The starting design was an antibody Fv directed at an acylphosphatase from the Patescibacteria group. All structures and effects described here were computed from predictions of the binding interface, not measured.

Target sequence: MVQQRLEATISGRVQMVMYRDFVQRYARKLGIAGWVQNNDDGTVTVVAVGDPETLKKFEFQLQKGSVGSRVDDVEASYSETKQAEKFYGFEIRF

Starting design: VH: QVQLQQPGAELVKPGASVKLSCKASGYNGLFYYFNWVKQRPGQGLEWIGNVLLVNGDTNYNEKFKNKATLTVDTSSSTAYMQLSSLTSDDSAFYYCVRESNKVLHYWGQGTLVTVSA VL: EIVMTQAAPSVPVTPGESVSISCRSSKSLQDSDGDNYLNWFLQRPGQSPQLLIYRASTRFSGVPDRFSGSGSETAFTLRTSRVEAEDVGVYYCMQSLELPLTFGSGTKLELK

In silico complex, binder last:
């Protein structure tokens, strides 16, 4: 099974609205490893590793967002996995 | 940053068709629309329609549904607009615009289409 | 189809002045969540339009903080304080509440 790496920056009203919790819950449901983190400029960064079709479903969920959120954009990039990059489950980073 | 690349100009004859391209670079996500906007020289802006990159779903302004055909090549993040049965009224700048969540974030530099005999 | 009206076709300004540009819609642009789907663009001479403000008052990334948007429902204002030479061009409002997307006719900001 070929894995890919998804990196995304999410903008909008996406902090303090349980967005990172939403992302973690869906990543775990889909079996995706990686992390999500709030940025100082009000955006959120997500890094995820999984198979291409699963990452496509995950990108859709990033656009949808948590109930209290308003997602204005998701700037996503798919790339090859990084040699030294390994994740244990899906974490919220602070 | 997202960049949208469009050819600068197209010279075409009346009655012909032209296919305009718009290639997105910088990010290669799948869940955004390409919008197309017409601007005659020195005039205002008209929305033509949009197309969703992931699956090619389209929405058309009724005014343009028999003039424009919108398609995408998902693997290359490239949108196309074919304009048919060209007349002098179709001479204009045509912009592609990346949209997510009803926000038109990034605009291409436009293609000037000139229809002349 | 929602009609967008920019009553002033041009506004003359002196650099350093504050100016306001108005836009009205024929229908409320507010959705059930209270968001107003009104956007502002600047088209500088010889360039494509660029986004300044979306959702009536949210400044797009990289847009100087001298630009601000206000208003709700059917009446909206774009304000720019301490106008600079690079702010000259045509300002368009646009509604993105429903299709077809529709633009105002534009307001040209000119140095006097």

Numbering is sequential along each chain; antibody residues are marked VH or VL.

CDR-H1 lay between a target helix and strand. VH N28 and G29 formed backbone hydrogen bonds with target A76 in the strand, while VH L30 and F31 rested on the helix spanning K56 to Q63. CDR-H3 met target Q63 and V71 to E75, with VH R98 forming a salt bridge to D73. VL Y54 and R55 engaged target D72. This design was the initial baseline.

## VH F31L

VH F31L was far less likely to bind, by the model. In CDR-H1, the phenylalanine had packed against target K56, E59, F60 and Q63, with backbone hydrogen bonds to E59 and Q63. The mutant had no reliable pose. Leucine is also hydrophobic, but probably covered less of the helix than the flat ring.

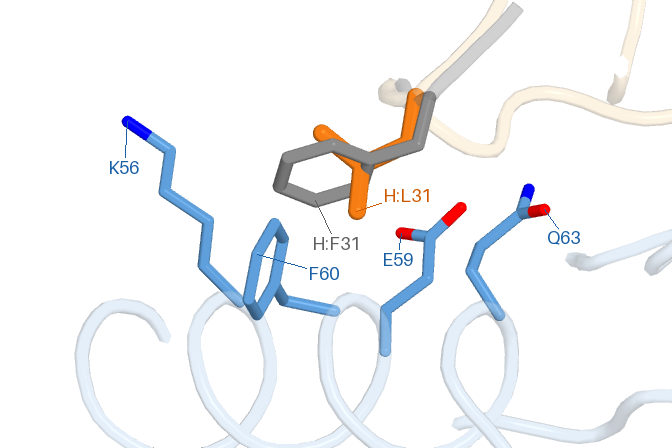
VH F31L beside target K56, E59, F60 and Q63, with the old side chain gray, the new one orange and target residues blue. Dashes in these pictures mark polar contacts in a single prediction; a bond that most other predictions lack is treated as absent in the text.

## VH G29E

Predicted binding became much less likely with VH G29E. The CDR-H1 glycine had paired backbone to backbone with target A76, and the mutant could not be placed with confidence. Such a close approach may leave little room for a side chain.

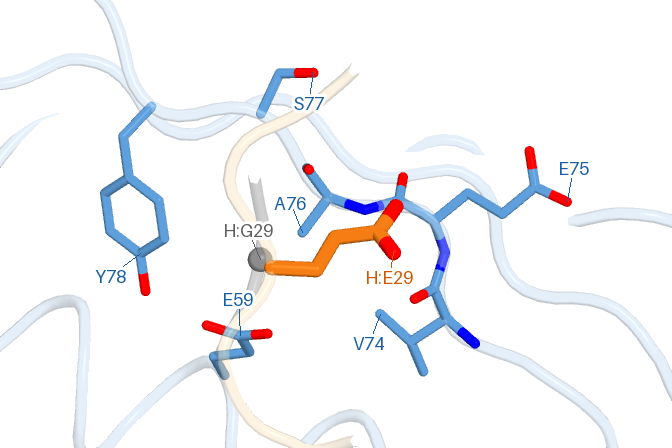
VH G29E overlaid on the baseline pose, near target E59 and V74 to Y78.

## VH R98F

The model rated VH R98F far less likely to bind. This CDR-H3 arginine had formed a salt bridge with target D73 and a hydrogen bond to the V74 backbone. Phenylalanine can supply neither, which may explain why no dependable complex emerged.

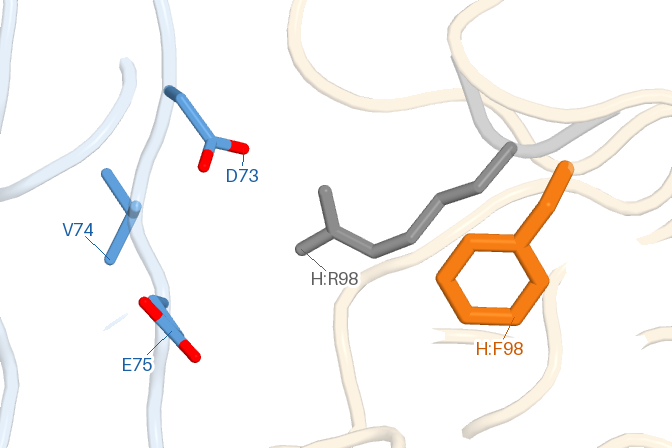
VH R98F beside target D73, V74 and E75.

## VH L30Q

VH L30Q lowered the modelled likelihood of binding. The CDR-H1 leucine had lain against target K56 and hydrogen-bonded to E59 through its backbone; the mutant's position was uncertain. A polar amide presumably suited the hydrocarbon stem of the lysine less well.

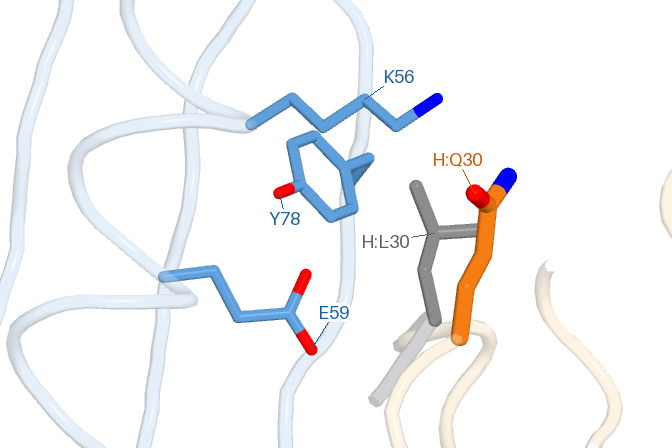
VH L30Q beside target K56, E59 and Y78.

## VH R98Y

With VH R98Y, binding was predicted to be far less likely. No reliable pose replaced the arginine's bonds to target D73 and V74. Tyrosine can donate a hydrogen bond but, like phenylalanine, is bulky and uncharged, suggesting that this acidic stretch favored a flexible, positive side chain.

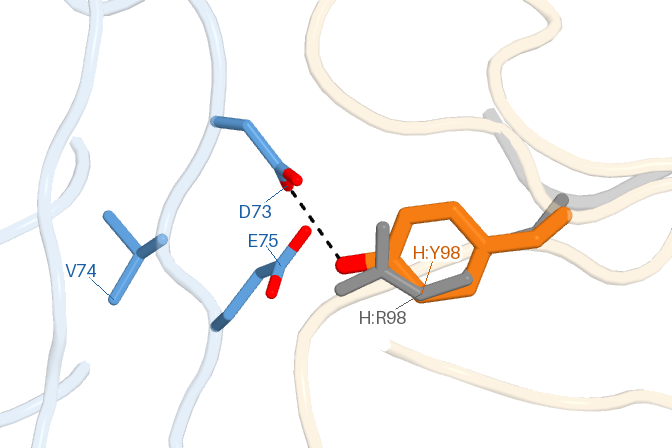
VH R98Y beside target D73, V74 and E75.

## VH G29A

VH G29A was much less likely to bind, by the model. Where glycine had bonded to the target A76 backbone, alanine gave no well-defined arrangement. Since a methyl group sufficed, crowding or a backbone conformation favored by glycine seemed a better explanation than charge.

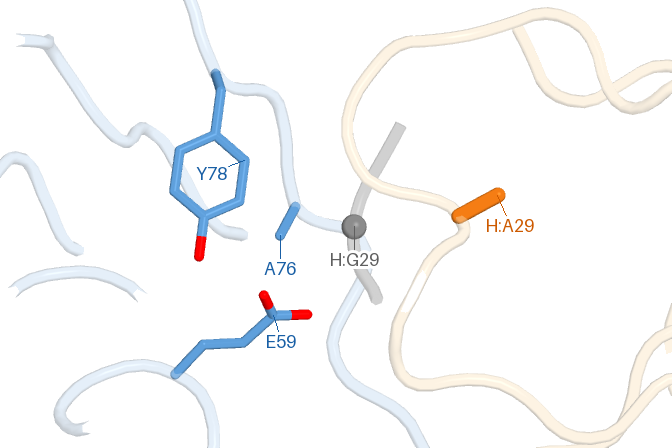
VH G29A overlaid on the baseline pose, near target E59, A76 and Y78.

## VL Y54H

VL Y54H left the predicted likelihood of binding about the same and was not retained. The framework tyrosine had both packed against and hydrogen-bonded to target D72. Histidine kept only the packing, so the hydrogen bond appeared dispensable.

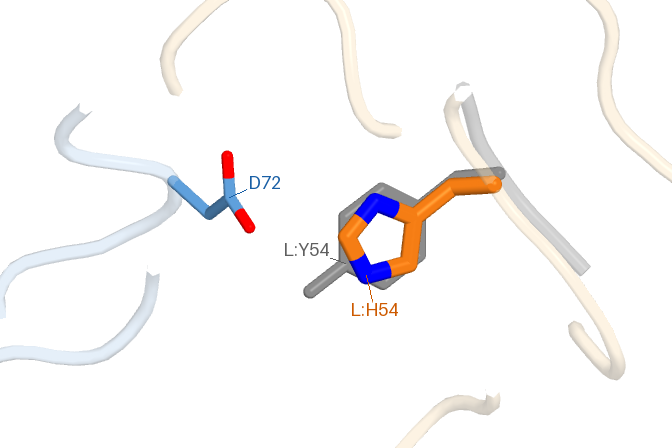
VL Y54H beside target D72.

## VL Y54W

The model found binding far less likely for VL Y54W. The tyrosine's contacts with target D72 gave way to an uncertain pose. As histidine had been tolerated, the fused rings of tryptophan were probably too wide for this position.

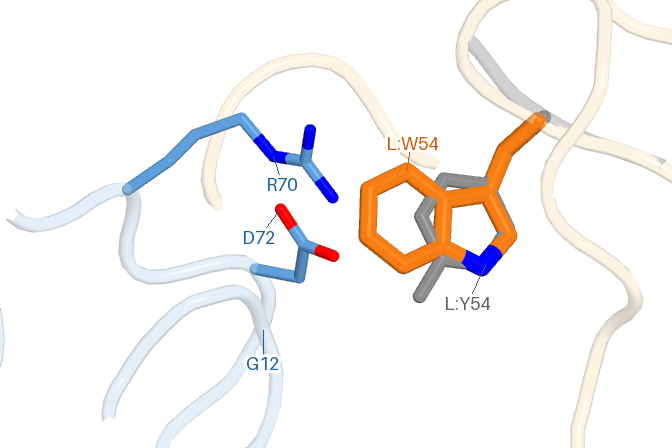
VL Y54W overlaid on the baseline pose, near target G12, R70 and D72.

## VH G29K

VH G29K sharply reduced the modelled likelihood of binding. No trustworthy pose retained the glycine's pairing with target A76. A positive side chain fared no better than a negative or neutral one, despite nearby target E59, again pointing to geometry.

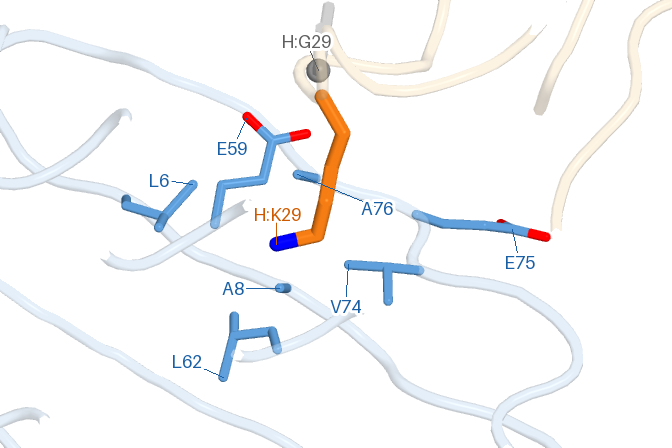
VH G29K overlaid on the baseline pose, near target L6, A8, E59, L62 and V74 to A76.

## VH N101W

By the model, VH N101W was far less likely to bind. The CDR-H3 asparagine had hydrogen-bonded to target Q63 and the V71 backbone while touching D72. The mutant was not confidently docked, plausibly because a large ring could not reproduce the bonds of a compact amide.

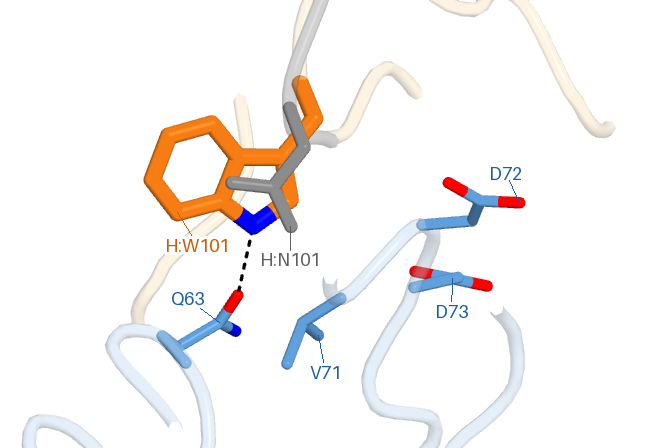
VH N101W beside target Q63, V71, D72 and D73.

## VH G29D

The VH G29D mutant was predicted to be much less likely to bind. Its placement was unreliable, so the backbone link to target A76 could not be confirmed. Replacements of differing size and charge had now behaved alike, implying a need for glycine itself.

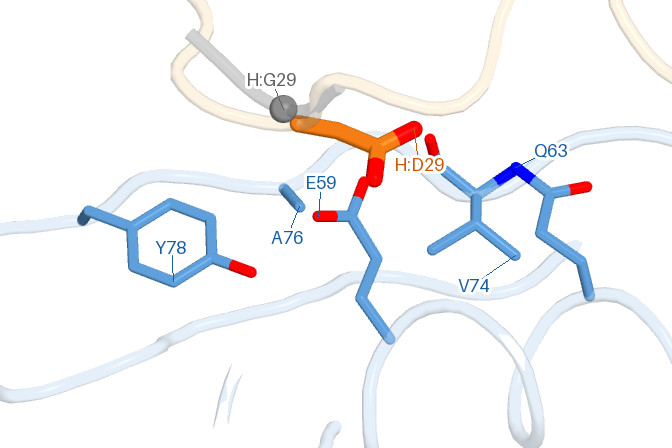
VH G29D overlaid on the baseline pose, near target E59, Q63, V74, A76 and Y78.

## VH S100Q

Modelled binding was far less likely after VH S100Q. The CDR-H3 serine had sat against target D73, hydrogen-bonding to it and to Q63. Glutamine yielded no convincing complex; although polar, it was probably too long for the space between these residues.

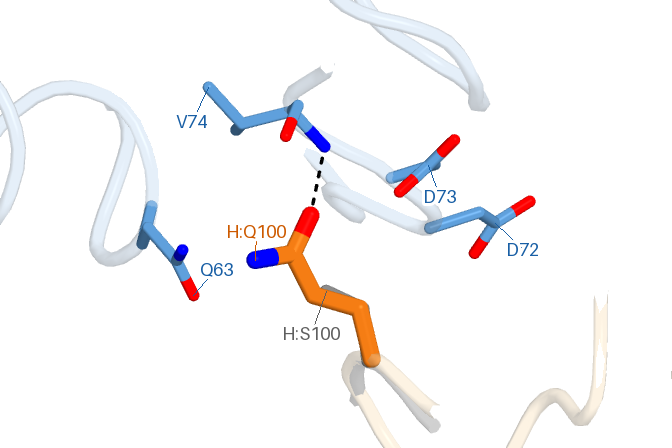
VH S100Q beside target Q63, D72, D73 and V74.

## VH V103I

VH V103I was far more likely to bind, by the model, and became the baseline. The CDR-H3 valine had made no steady target contact, whereas isoleucine packed against target D72. VH N101 also gained a hydrogen bond to the D72 backbone. The extra carbon may have filled a gap and settled the loop against the target.

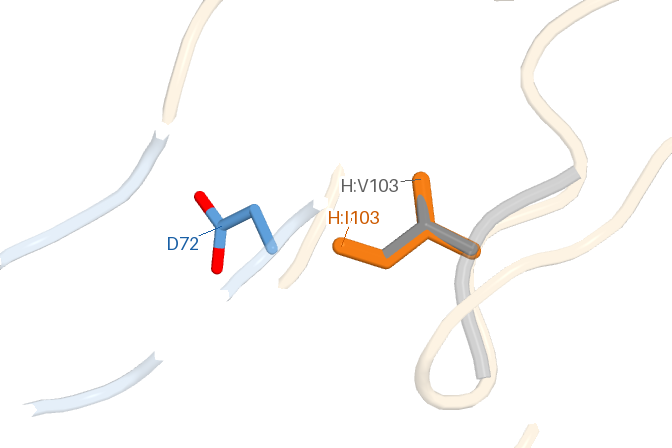
VH V103I beside target D72.

## VH G26S

Added to the V103I baseline, VH G26S made little difference to the predicted likelihood of binding and was not kept. Glycine and serine alike only grazed target S77. This CDR-H1 position at the rim of the interface apparently had room for a small side chain.

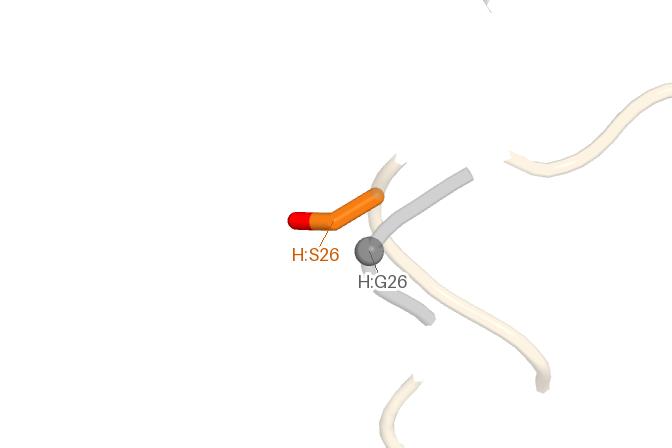
VH G26S, with no target residue near enough to be drawn.

## VH F31A

The model judged VH F31A far less likely to bind. Alanine still packed against target E59 and F60, and its backbone bonded to Q63 and now also to E59, but the ring's packing on K56 and Q63 disappeared. VH V54 gained contact with target F60, while VH N101 lost its bond to the D72 backbone. Together with F31L, this suggested that the helix needed the ring's broad surface.

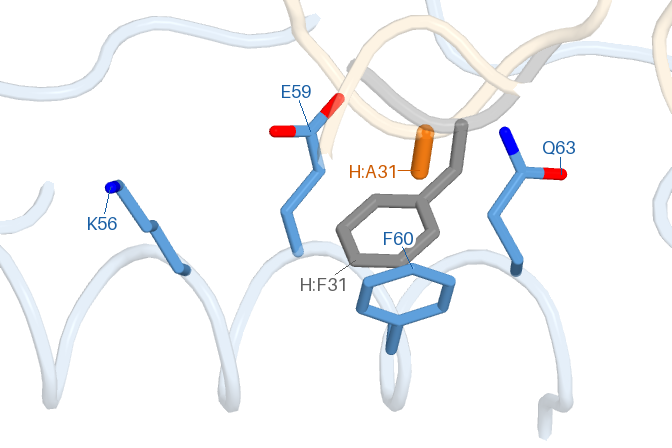
VH F31A beside target K56, E59, F60 and Q63.

## VH N101T

VH N101T made binding less likely, by the model. Threonine preserved the packing on target D72 and the hydrogen bonds to the V71 and D72 backbones, but lost the bond to Q63. A new bond from VH H105 to the D72 backbone evidently did not compensate. Asparagine probably had the reach to link helix and loop without the bulk of tryptophan.

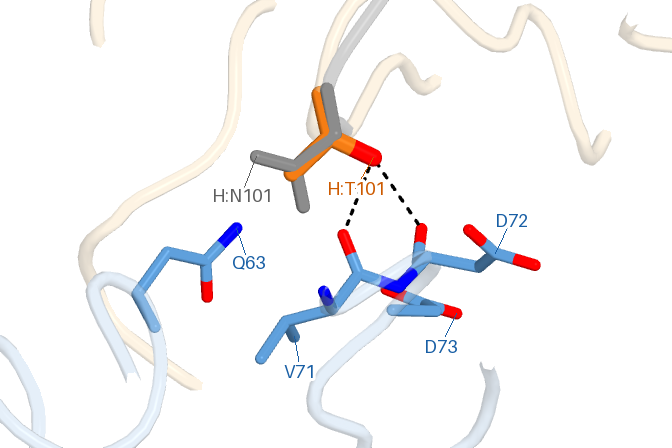
VH N101T beside target Q63, V71, D72 and D73.

## VL Y37D

Binding was predicted to be more likely with VL Y37D, which was carried forward. Neither tyrosine nor aspartate at this CDR-L1 position touched the target consistently, so the contacts did not explain the gain. An indirect effect on loop shape or local charge was possible.

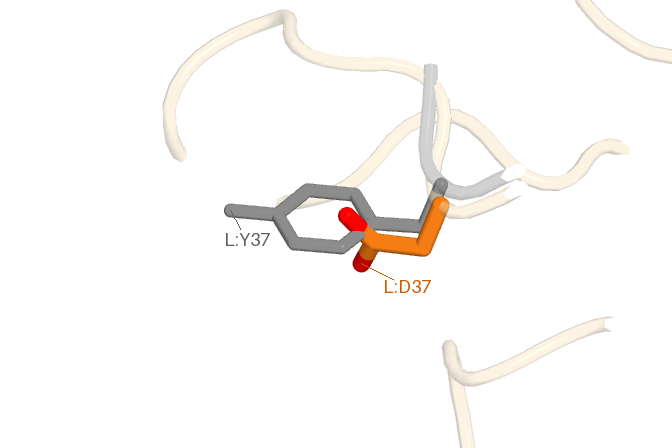
VL Y37D, with no target residue near enough to be drawn.

## Final design

The best design was VH V103I + VL Y37D. By the model, it was far more likely to bind than the starting design, although its interface was predicted with only moderate confidence.

Final design: VH: QVQLQQPGAELVKPGASVKLSCKASGYNGLFYYFNWVKQRPGQGLEWIGNVLLVNGDTNYNEKFKNKATLTVDTSSSTAYMQLSSLTSDDSAFYYCVRESNKILHYWGQGTLVTVSA VL: EIVMTQAAPSVPVTPGESVSISCRSSKSLQDSDGDNDLNWFLQRPGQSPQLLIYRASTRFSGVPDRFSGSGSETAFTLRTSRVEAEDVGVYYCMQSLELPLTFGSGTKLELK

Contacts new since the start included a salt bridge from VL D35 to target R70 and packing of VH N28 on target S77 and Y78. Neither could be assigned to a particular substitution.

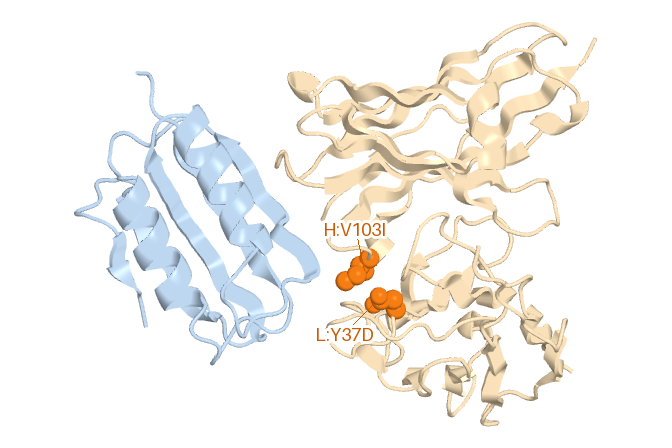
The final complex, with the target pale blue, the binder pale orange and the substituted side chains as orange spheres.

## What the target favored

On the CDR-H1 side, the predictions favored glycine at VH 29 for backbone pairing with target A76, a hydrophobic leucine at VH 30 against K56, and phenylalanine at VH 31 across the helix.

Around target D72 and D73, they favored a positive arginine at VH 98, a small hydroxyl at VH 100, and an asparagine at VH 101 reaching both Q63 and the target backbone. Isoleucine at VH 103 gave the largest predicted gain, and a single ring, tyrosine or histidine, suited VL 54. Aspartate was preferred to tyrosine at VL 37, without any steady contact.

The predictions argued against any side chain at VH 29, a polar replacement at VH 30, smaller residues at VH 31, aromatic rings at VH 98, added bulk at VH 100 or VL 54, and either a bulkier or a shorter residue at VH 101.